# Fitting a nanobody to a bacterial YCII-related domain

This site on a bacterial YCII-related domain-containing protein poses a problem of mixed chemistry. Prolines and isoleucines lie beside aspartates, so a binder must cover nonpolar surface without denying nearby charges their polar partners. All structures and binding effects here are computed estimates, which only experiments could confirm.

Target sequence: MKFLVSVIDSQTRSPHTPQEIKAIDDFNDKLSAHGQRIFAGGLDSPASAIVFDNRNGANKSSEGPFISSDEFFSGFWIIEAESMEIAKELAAEGSRSCNRKVELRPLLG

Starting nanobody: QVQLVESGGGLVQAGGSLRLSCAASGFTVSINNMYWYRQAPGKEREWVAAITGTLGTKEYADSVKGRFTISRDNAKNTVYLQMNSLKPEDTAVYYCFVMTDGSYWGQGTQVTVSA

A model of the two together, with the target as the first chain:
């Protein structure tokens, strides 16, 4: 089963501490060692986002995120896990490792 | 291969200035968050400054705000830290840092500020 684990950040958060960086590295190594890390990446700030809206031929675009919020996605993992219960455990560990809120969402398919 | 090479450290009198460079290879500086950290003797490594994302937003620790300026030269794939009004408390090894597919630190450059 595949899952999206989205990292949630806010404008009041400081950059990662060296201890958080080490914990993130250890978590990534653990995911890779168990074949659970499909892909991961950081996201640029929501200020760099661009929304394209071509529904019904609208030909509209706007700079910034599609929703204005104090919280935003700053990164993600795409993980492979055998069950939802294992995926929940991985997401909880990921949240602890990066000291950030995360959202676990199953991929359809 | 991701590599970060810091340079420009040295001994300087209080009130003086130094410019640090971080030459990067194996990734593109202009599309990553680039950071400076420092570690004073007997202390834990701490964040100093960041230049973030494609917009190049600059952020600073309170202890250096107004004295240090982070910048980048995207054509040279290099990040800079201009350090003005240096204090003895700024004495540390300064590290460049990036997180891409993993965490990468430079080896550091020593800055020593004498009274």
């Amino acid at each position: 089963m595949k899952f999206l684990v989205s990292v949630i950040d806010s404008q009041t958060r400081s950059p990662h501490t060296p201890q958080e960086i080490k914990a993130i590295d250890d978590f990534n190594d653990k995911l890779s060692a168990h074949g659970q890390r499909i892909f991961a990446g950081g996201l640029d700030s929501p200020a760099s986002a661009i929304v394209f809206d071509n529904r019904n031929g609208a030909n509209k675009s706007s700079e910034g995120p599609f929703i204005s919020s104090d919280e935003f996605f700053s990164g993600f993992w795409i993980i492979e896990a055998e069950s939802m219960e294992i995926a929940k455990e991985l997401a909880a560990e990921g949240s602890r490792s990066c000291n950030r809120k995360v959202e676990l969402r199953p991929l359809l398919g | 291969q991701v590599q970060l090479v810091e340079s420009g450290g040295g001994l300087v009198q209080a009130g003086g200035s130094l410019r640090l460079s971080c030459a990067a290879s194996g990734f593109t500086v202009s599309i990553n968050n680039m950071y400076w950290y420092r570690q004073a003797p007997g202390k834990e490594r701490e964040w100093v400054a960041a230049i973030t994302g494609t917009l190049g937003t600059k952020e600073y620790a309170d202890s250096v705000k107004g004295r240090f300026t982070i910048s980048r030269d995207n054509a040279k794939n290099t990040v800079y830290l201009q350090m003005n009004s240096l204090k003895p408390e700024d004495t540390a090894v300064y590290y460049c840092f990036v997180m891409t597919d993993g965490s990468y630190w430079g080896q550091g450059t020593q800055v020593t500020v004498s009274a």

Numbering is sequential along each chain and follows no antibody scheme. Each design is built on and compared with the incumbent, the best design so far.

The nanobody's Tyr35 and Trp47 rest on target Pro15, and its Tyr37 and Arg45 on Pro18. In CDR2, Thr54 hydrogen-bonds to target Asp44, while Leu55 covers Ala47 and Ser48. Binder Phe97, Met99 and Trp105 surround Ile21 on a target helix, where Ser103 hydrogen-bonds to Asp25.

## The Ile21 patch and its surroundings

The first design has valine in place of Phe97, in CDR3, and the modelled interface deteriorates. Valine appears too short to reach target Ile21, and binder Met99 loses Ile24. New backbone hydrogen bonds to target Arg37 and Asp25 do not compensate.

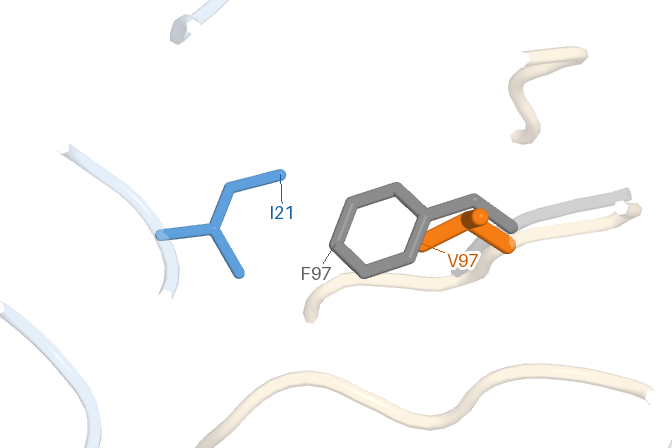
Valine (orange) replaces binder Phe97 (gray) near target Ile21 (blue), with the same colours in every close-up. Only one of the repeated predictions is pictured each time, with dashes for its possible hydrogen bonds; the text goes by what most predictions agree on, which may be fewer bonds.

Tryptophan in place of Phe97 is expected to hurt. It still touches target Ile21, but binder Met99 loses both Ile21 and Ile24, suggesting that the larger ring displaces its neighbour.

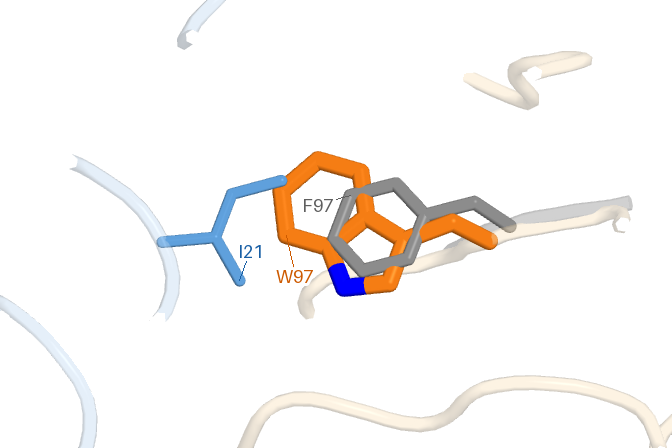
Tryptophan replaces Phe97 near target Ile21.

With asparagine in place of Gly53, in CDR2, the modelled interface deteriorates sharply. Glycine only grazes target Asp44, and the variant has no reliable pose from which to read a cause.

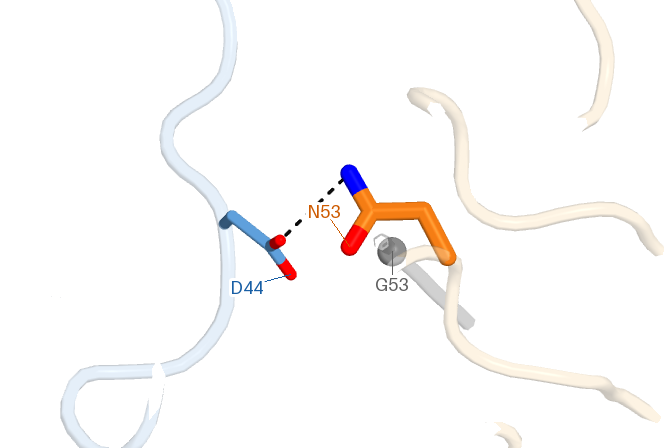
Asparagine replaces Gly53 near target Asp44.

Alanine in place of Tyr35, in CDR1, together with threonine in place of Ser103, is expected to hurt. Alanine leaves target Pro15, threonine trades the Asp25 hydrogen bond for contact with Ile21, and binder Met99 loses Ile21. Either substitution could be responsible.

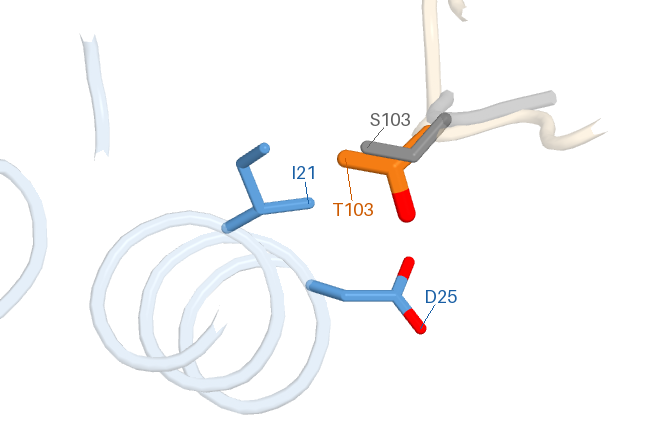
Threonine replaces Ser103 near target Ile21 and Asp25.

Combining tyrosine in place of Phe97 with glutamate in place of Ser103 makes the modelled interface deteriorate badly. No dependable pose emerges. Glutamate could repel target Asp25, serine's former partner, but tyrosine may also contribute.

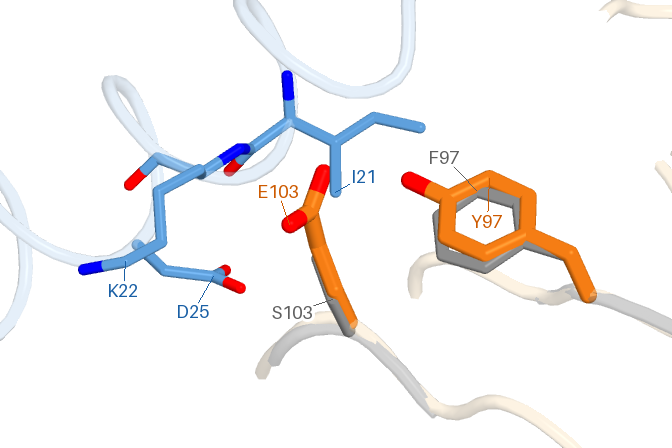
Glu103 and Tyr97 are overlaid on the incumbent's pose near target Ile21, Lys22 and Asp25.

## CDR2 and the contacts flanking it

Tyrosine in place of Leu55, with lysine in place of Asp101, is expected to hurt. Tyrosine keeps target Ala47 and hydrogen-bonds to its backbone, but gives up Ser48. Binder position 101 only brushes target Arg37, whichever charge it carries.

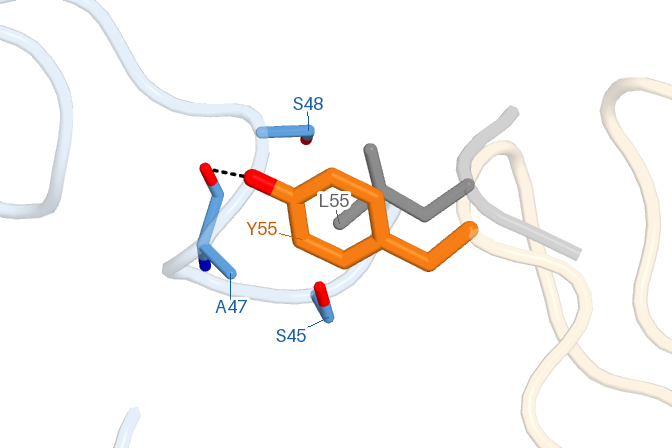
Tyrosine replaces Leu55 near target Ser45, Ala47 and Ser48.

The modelled interface deteriorates with leucine in place of Tyr35 and asparagine in place of Gly53. Leucine retains target Pro15, and asparagine now lies against Asp44 and Ser45, so these contacts do not explain the loss. Both designs with Asn53 fall behind, perhaps because the loop needs glycine's backbone freedom.

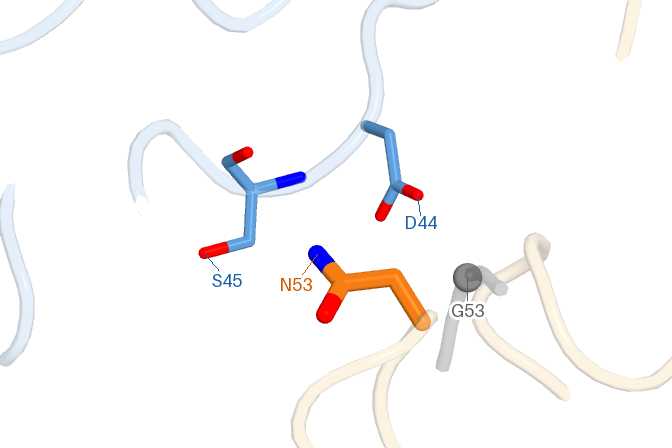
Asparagine replaces Gly53 beside target Asp44 and Ser45.

On its own, tyrosine in place of Leu55 is expected to hurt. It covers target Ala47 and Ser48, as leucine does, and adds a hydrogen bond to the Ala47 backbone. The contacts offer no cause, though the ring may be too bulky.

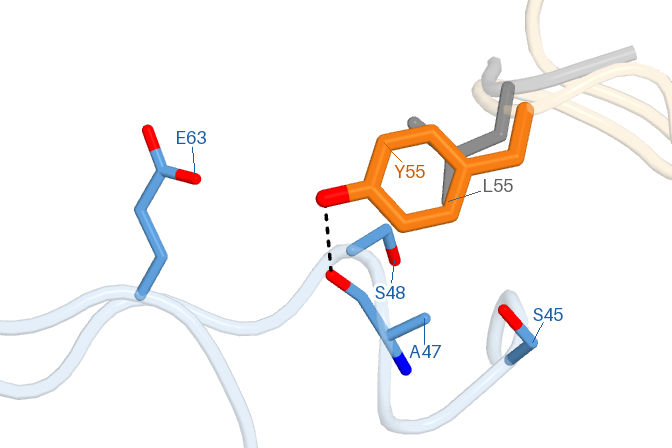
Tyrosine replaces Leu55 near target Ser45, Ala47, Ser48 and Glu63.

## Between the Asp25 helix and Ser48

Aspartate in place of Gly102, plus arginine in place of Ser103, is expected to hurt greatly. The pose becomes uncertain. Glycine sits at the edge of target Asp25, so aspartate may be repelled, while arginine may be too long for serine's position.

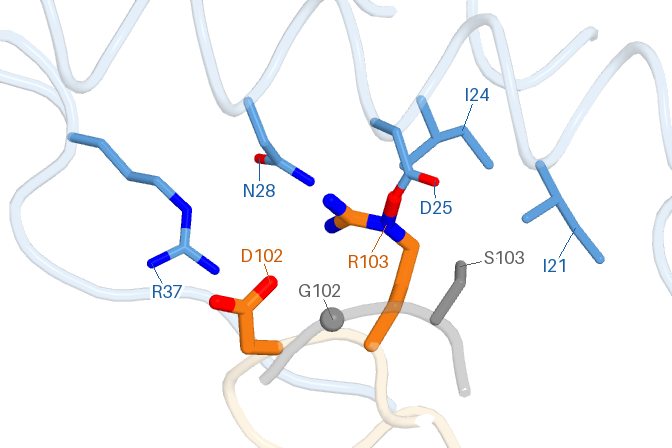
Arg103 and Asp102 are shown with target Ile21, Ile24, Asp25, Asn28 and Arg37.

With leucine in place of Phe97 and tryptophan in place of Ser103, the modelled interface deteriorates severely. No trustworthy pose is found. The original residues engage target Ile21 and Asp25, and disturbing either contact could explain the result.

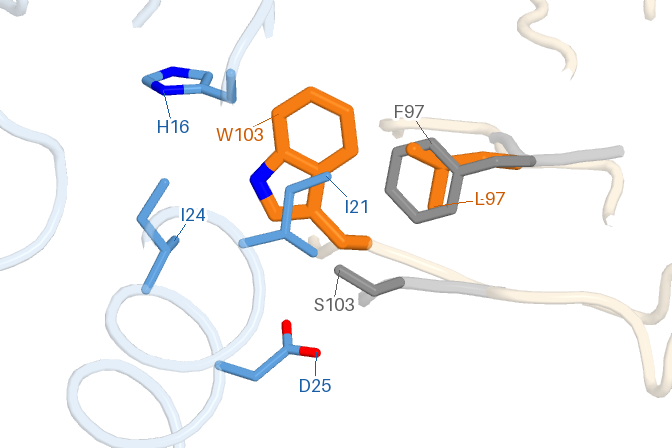
Trp103 and Leu97 are shown with target His16, Ile21, Ile24 and Asp25.

Glutamine in place of Leu55 leaves the modelled interface about as good as before. Packing on target Ala47 and Ser48 gives way to hydrogen bonds to Ser48 from glutamine and binder Thr54, apparently an even exchange. Leucine stays.

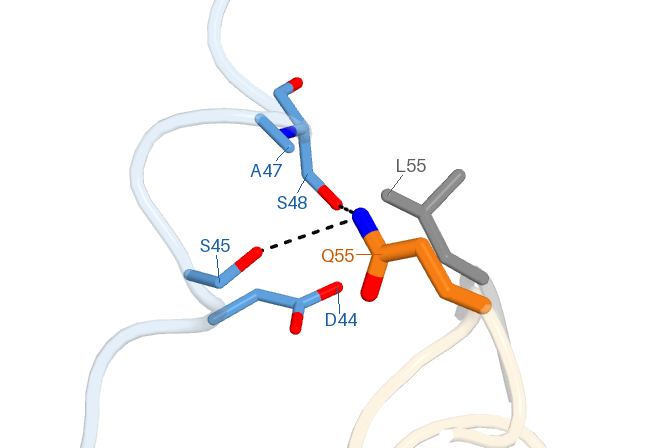
Glutamine replaces Leu55 near target Asp44, Ser45, Ala47 and Ser48.

Serine in place of Met99 is expected to hurt substantially. Methionine spans target Ile21 and Ile24, whereas serine makes no stable contact, probably leaving those nonpolar side chains less covered.

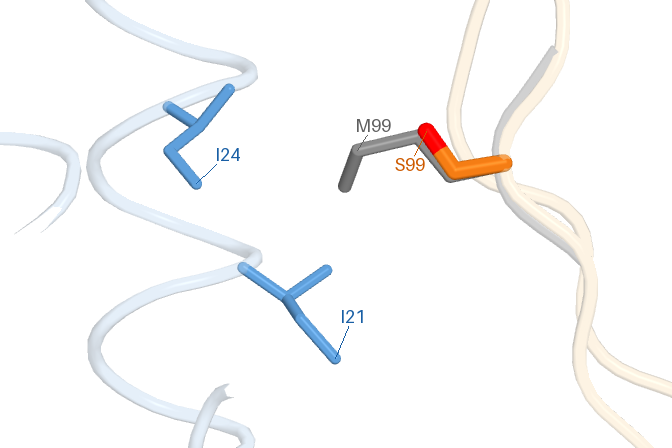
Serine replaces Met99 near target Ile21 and Ile24.

With arginine in place of Gly102, the modelled interface improves. Where glycine merely skims target Asp25, arginine reaches Asp29 and forms a salt bridge, and binder Ser103 adds a backbone hydrogen bond to Asp25. A long, positive side chain seems to suit this acidic stretch. This design becomes the incumbent.

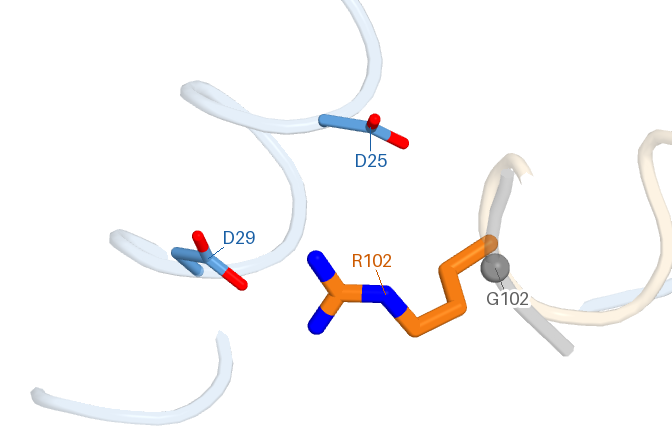
Arginine replaces Gly102 near target Asp25 and Asp29.

## CDR1 and the loops on either side

Tyrosine in place of Asn33, with isoleucine in place of Leu55, is expected to make little difference. Unlike asparagine, tyrosine reaches target Asp44 and hydrogen-bonds to the Ser45 backbone. Isoleucine keeps Ala47 and Ser48, but binder Met99 loses Ile21, possibly offsetting the gains. Neither substitution is retained.

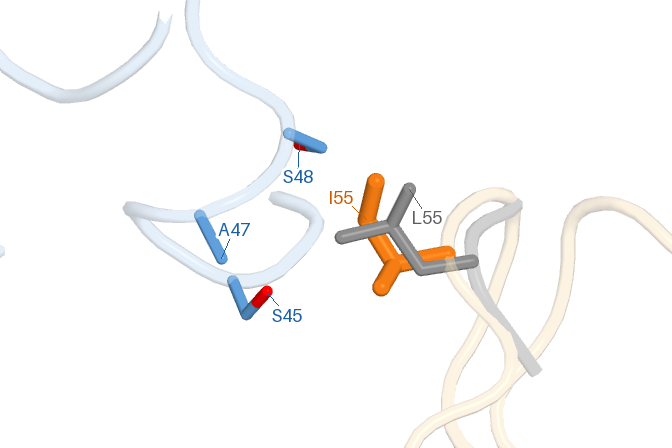
Isoleucine replaces Leu55 near target Ser45, Ala47 and Ser48.

Valine in place of Tyr35, with tyrosine in place of Met99, is expected to help. Valine maintains contact with target Pro15. Tyr99 covers Ile21 and Ile24 as methionine does, but also lies against Asp25 and hydrogen-bonds to Asp25 and Asn28. A ring tipped with a hydroxyl plausibly suits this mixed surface, although the two substitutions cannot be credited separately. Both enter the incumbent, where binder Arg102 now pairs with target Asp25.

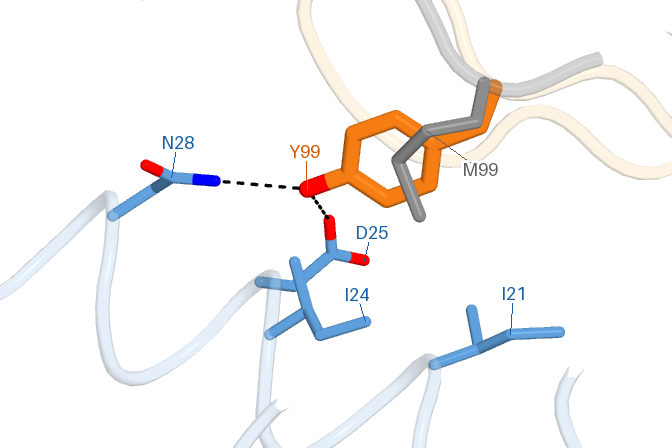
Tyrosine replaces Met99 near target Ile21, Ile24, Asp25 and Asn28.

## CDR3 along the target helix

Given valine in place of Tyr99, the modelled interface deteriorates steeply. Valine holds none of tyrosine's contacts, and binder Arg102 stops packing against target Asp25, although Asp101 gains a backbone hydrogen bond to target Arg37. Taken with serine, this suggests that position 99 needs reach, and that being nonpolar is not enough.

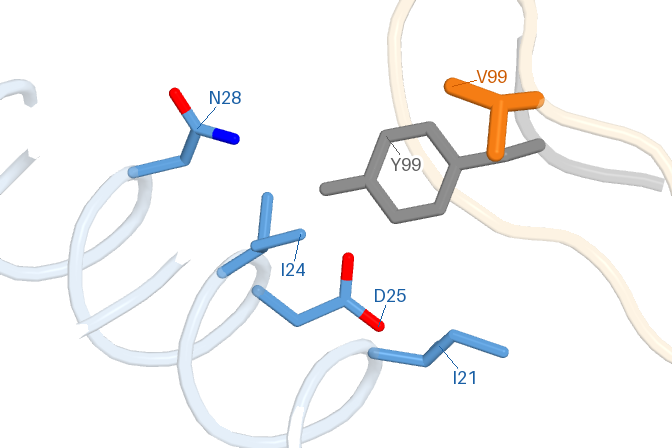
Valine replaces Tyr99 near target Ile21, Ile24, Asp25 and Asn28.

Tyrosine in place of Ser103 is expected to hurt considerably. The ring covers target Ile21, Ile24 and Asp25 but loses serine's hydrogen bonds to Asp25. Binder Tyr99 loses both isoleucines and its own Asp25 hydrogen bond, so the rings seem to compete for one surface.

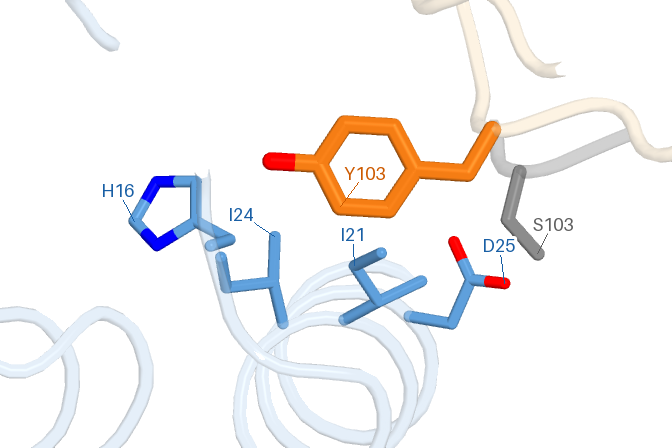
Tyrosine replaces Ser103 near target His16, Ile21, Ile24 and Asp25.

The modelled interface deteriorates markedly with tyrosine in place of Phe97 and glycine in place of Arg102. Tyr97 keeps target Ile21, but the Asp25 salt bridge disappears, and binder Tyr99 loses Ile21 and Asp25. Removing arginine probably contributes, given its earlier benefit, but the added hydroxyl may matter too.

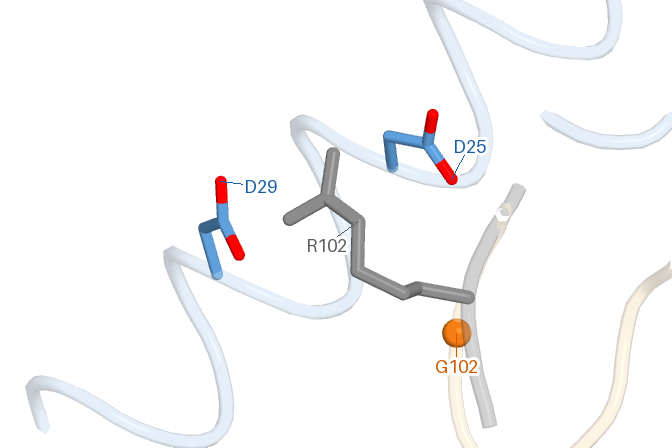
Glycine replaces Arg102 near target Asp25 and Asp29.

Tyrosine in place of Glu59, in CDR2, with threonine in place of Ser103, is expected to hurt heavily. Tyr59 rests on target Arg13, which glutamate hardly touches, and binder Asp101 gains a backbone hydrogen bond to target Arg37. Threonine keeps its side-chain hydrogen bond to Asp25, loses the backbone one and presses on Ile21, while binder Tyr99 loses Ile21 and Asp25. Both Thr103 designs pull position 99 off Ile21, hinting at crowding, though neither isolates threonine.

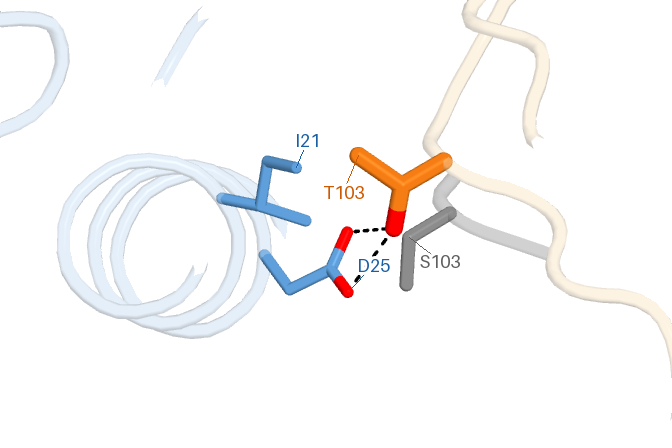
Threonine replaces Ser103 beside target Ile21 and Asp25.

## The whole interface

The best design carries Val35, Tyr99 and Arg102. Its modelled interface improves greatly on the start, and its pose is predicted with confidence.

Final nanobody: QVQLVESGGGLVQAGGSLRLSCAASGFTVSINNMVWYRQAPGKEREWVAAITGTLGTKEYADSVKGRFTISRDNAKNTVYLQMNSLKPEDTAVYYCFVYTDRSYWGQGTQVTVSA

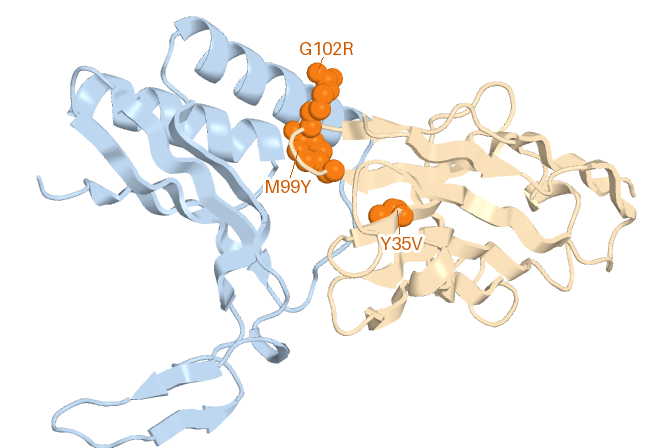
The final complex shows the target in pale blue and the binder in pale orange, with changed side chains as orange spheres.

The predictions favor a CDR3 that covers target Ile21 and Ile24 while pairing with the polar residues beside them. That means phenylalanine at binder position 97, a long side chain at 99 (tyrosine also reaches Asp25 and Asn28), arginine at 102 for Asp25 or Asp29, and a small serine at 103 for Asp25.

Elsewhere, binder Val35 and Trp47 hold target Pro15, Tyr37 and Arg45 hold Pro18, and Trp105 adds to the cover over Ile21. Binder Tyr37, Glu44 and Thr54 hydrogen-bond to the target's His16 backbone, Gln19 and Asp44, respectively. Of these binder positions, only 35 is varied here. Position 55 appears to accept leucine, glutamine or, in a paired substitution, isoleucine.

The predictions argue against valine or tryptophan at 97, short side chains at 99, bulk at 103, asparagine at 53, tyrosine at 55 and, less certainly, added negative charge near target Asp25. A new contact is a poor bargain when it dislodges a neighbour from the helix.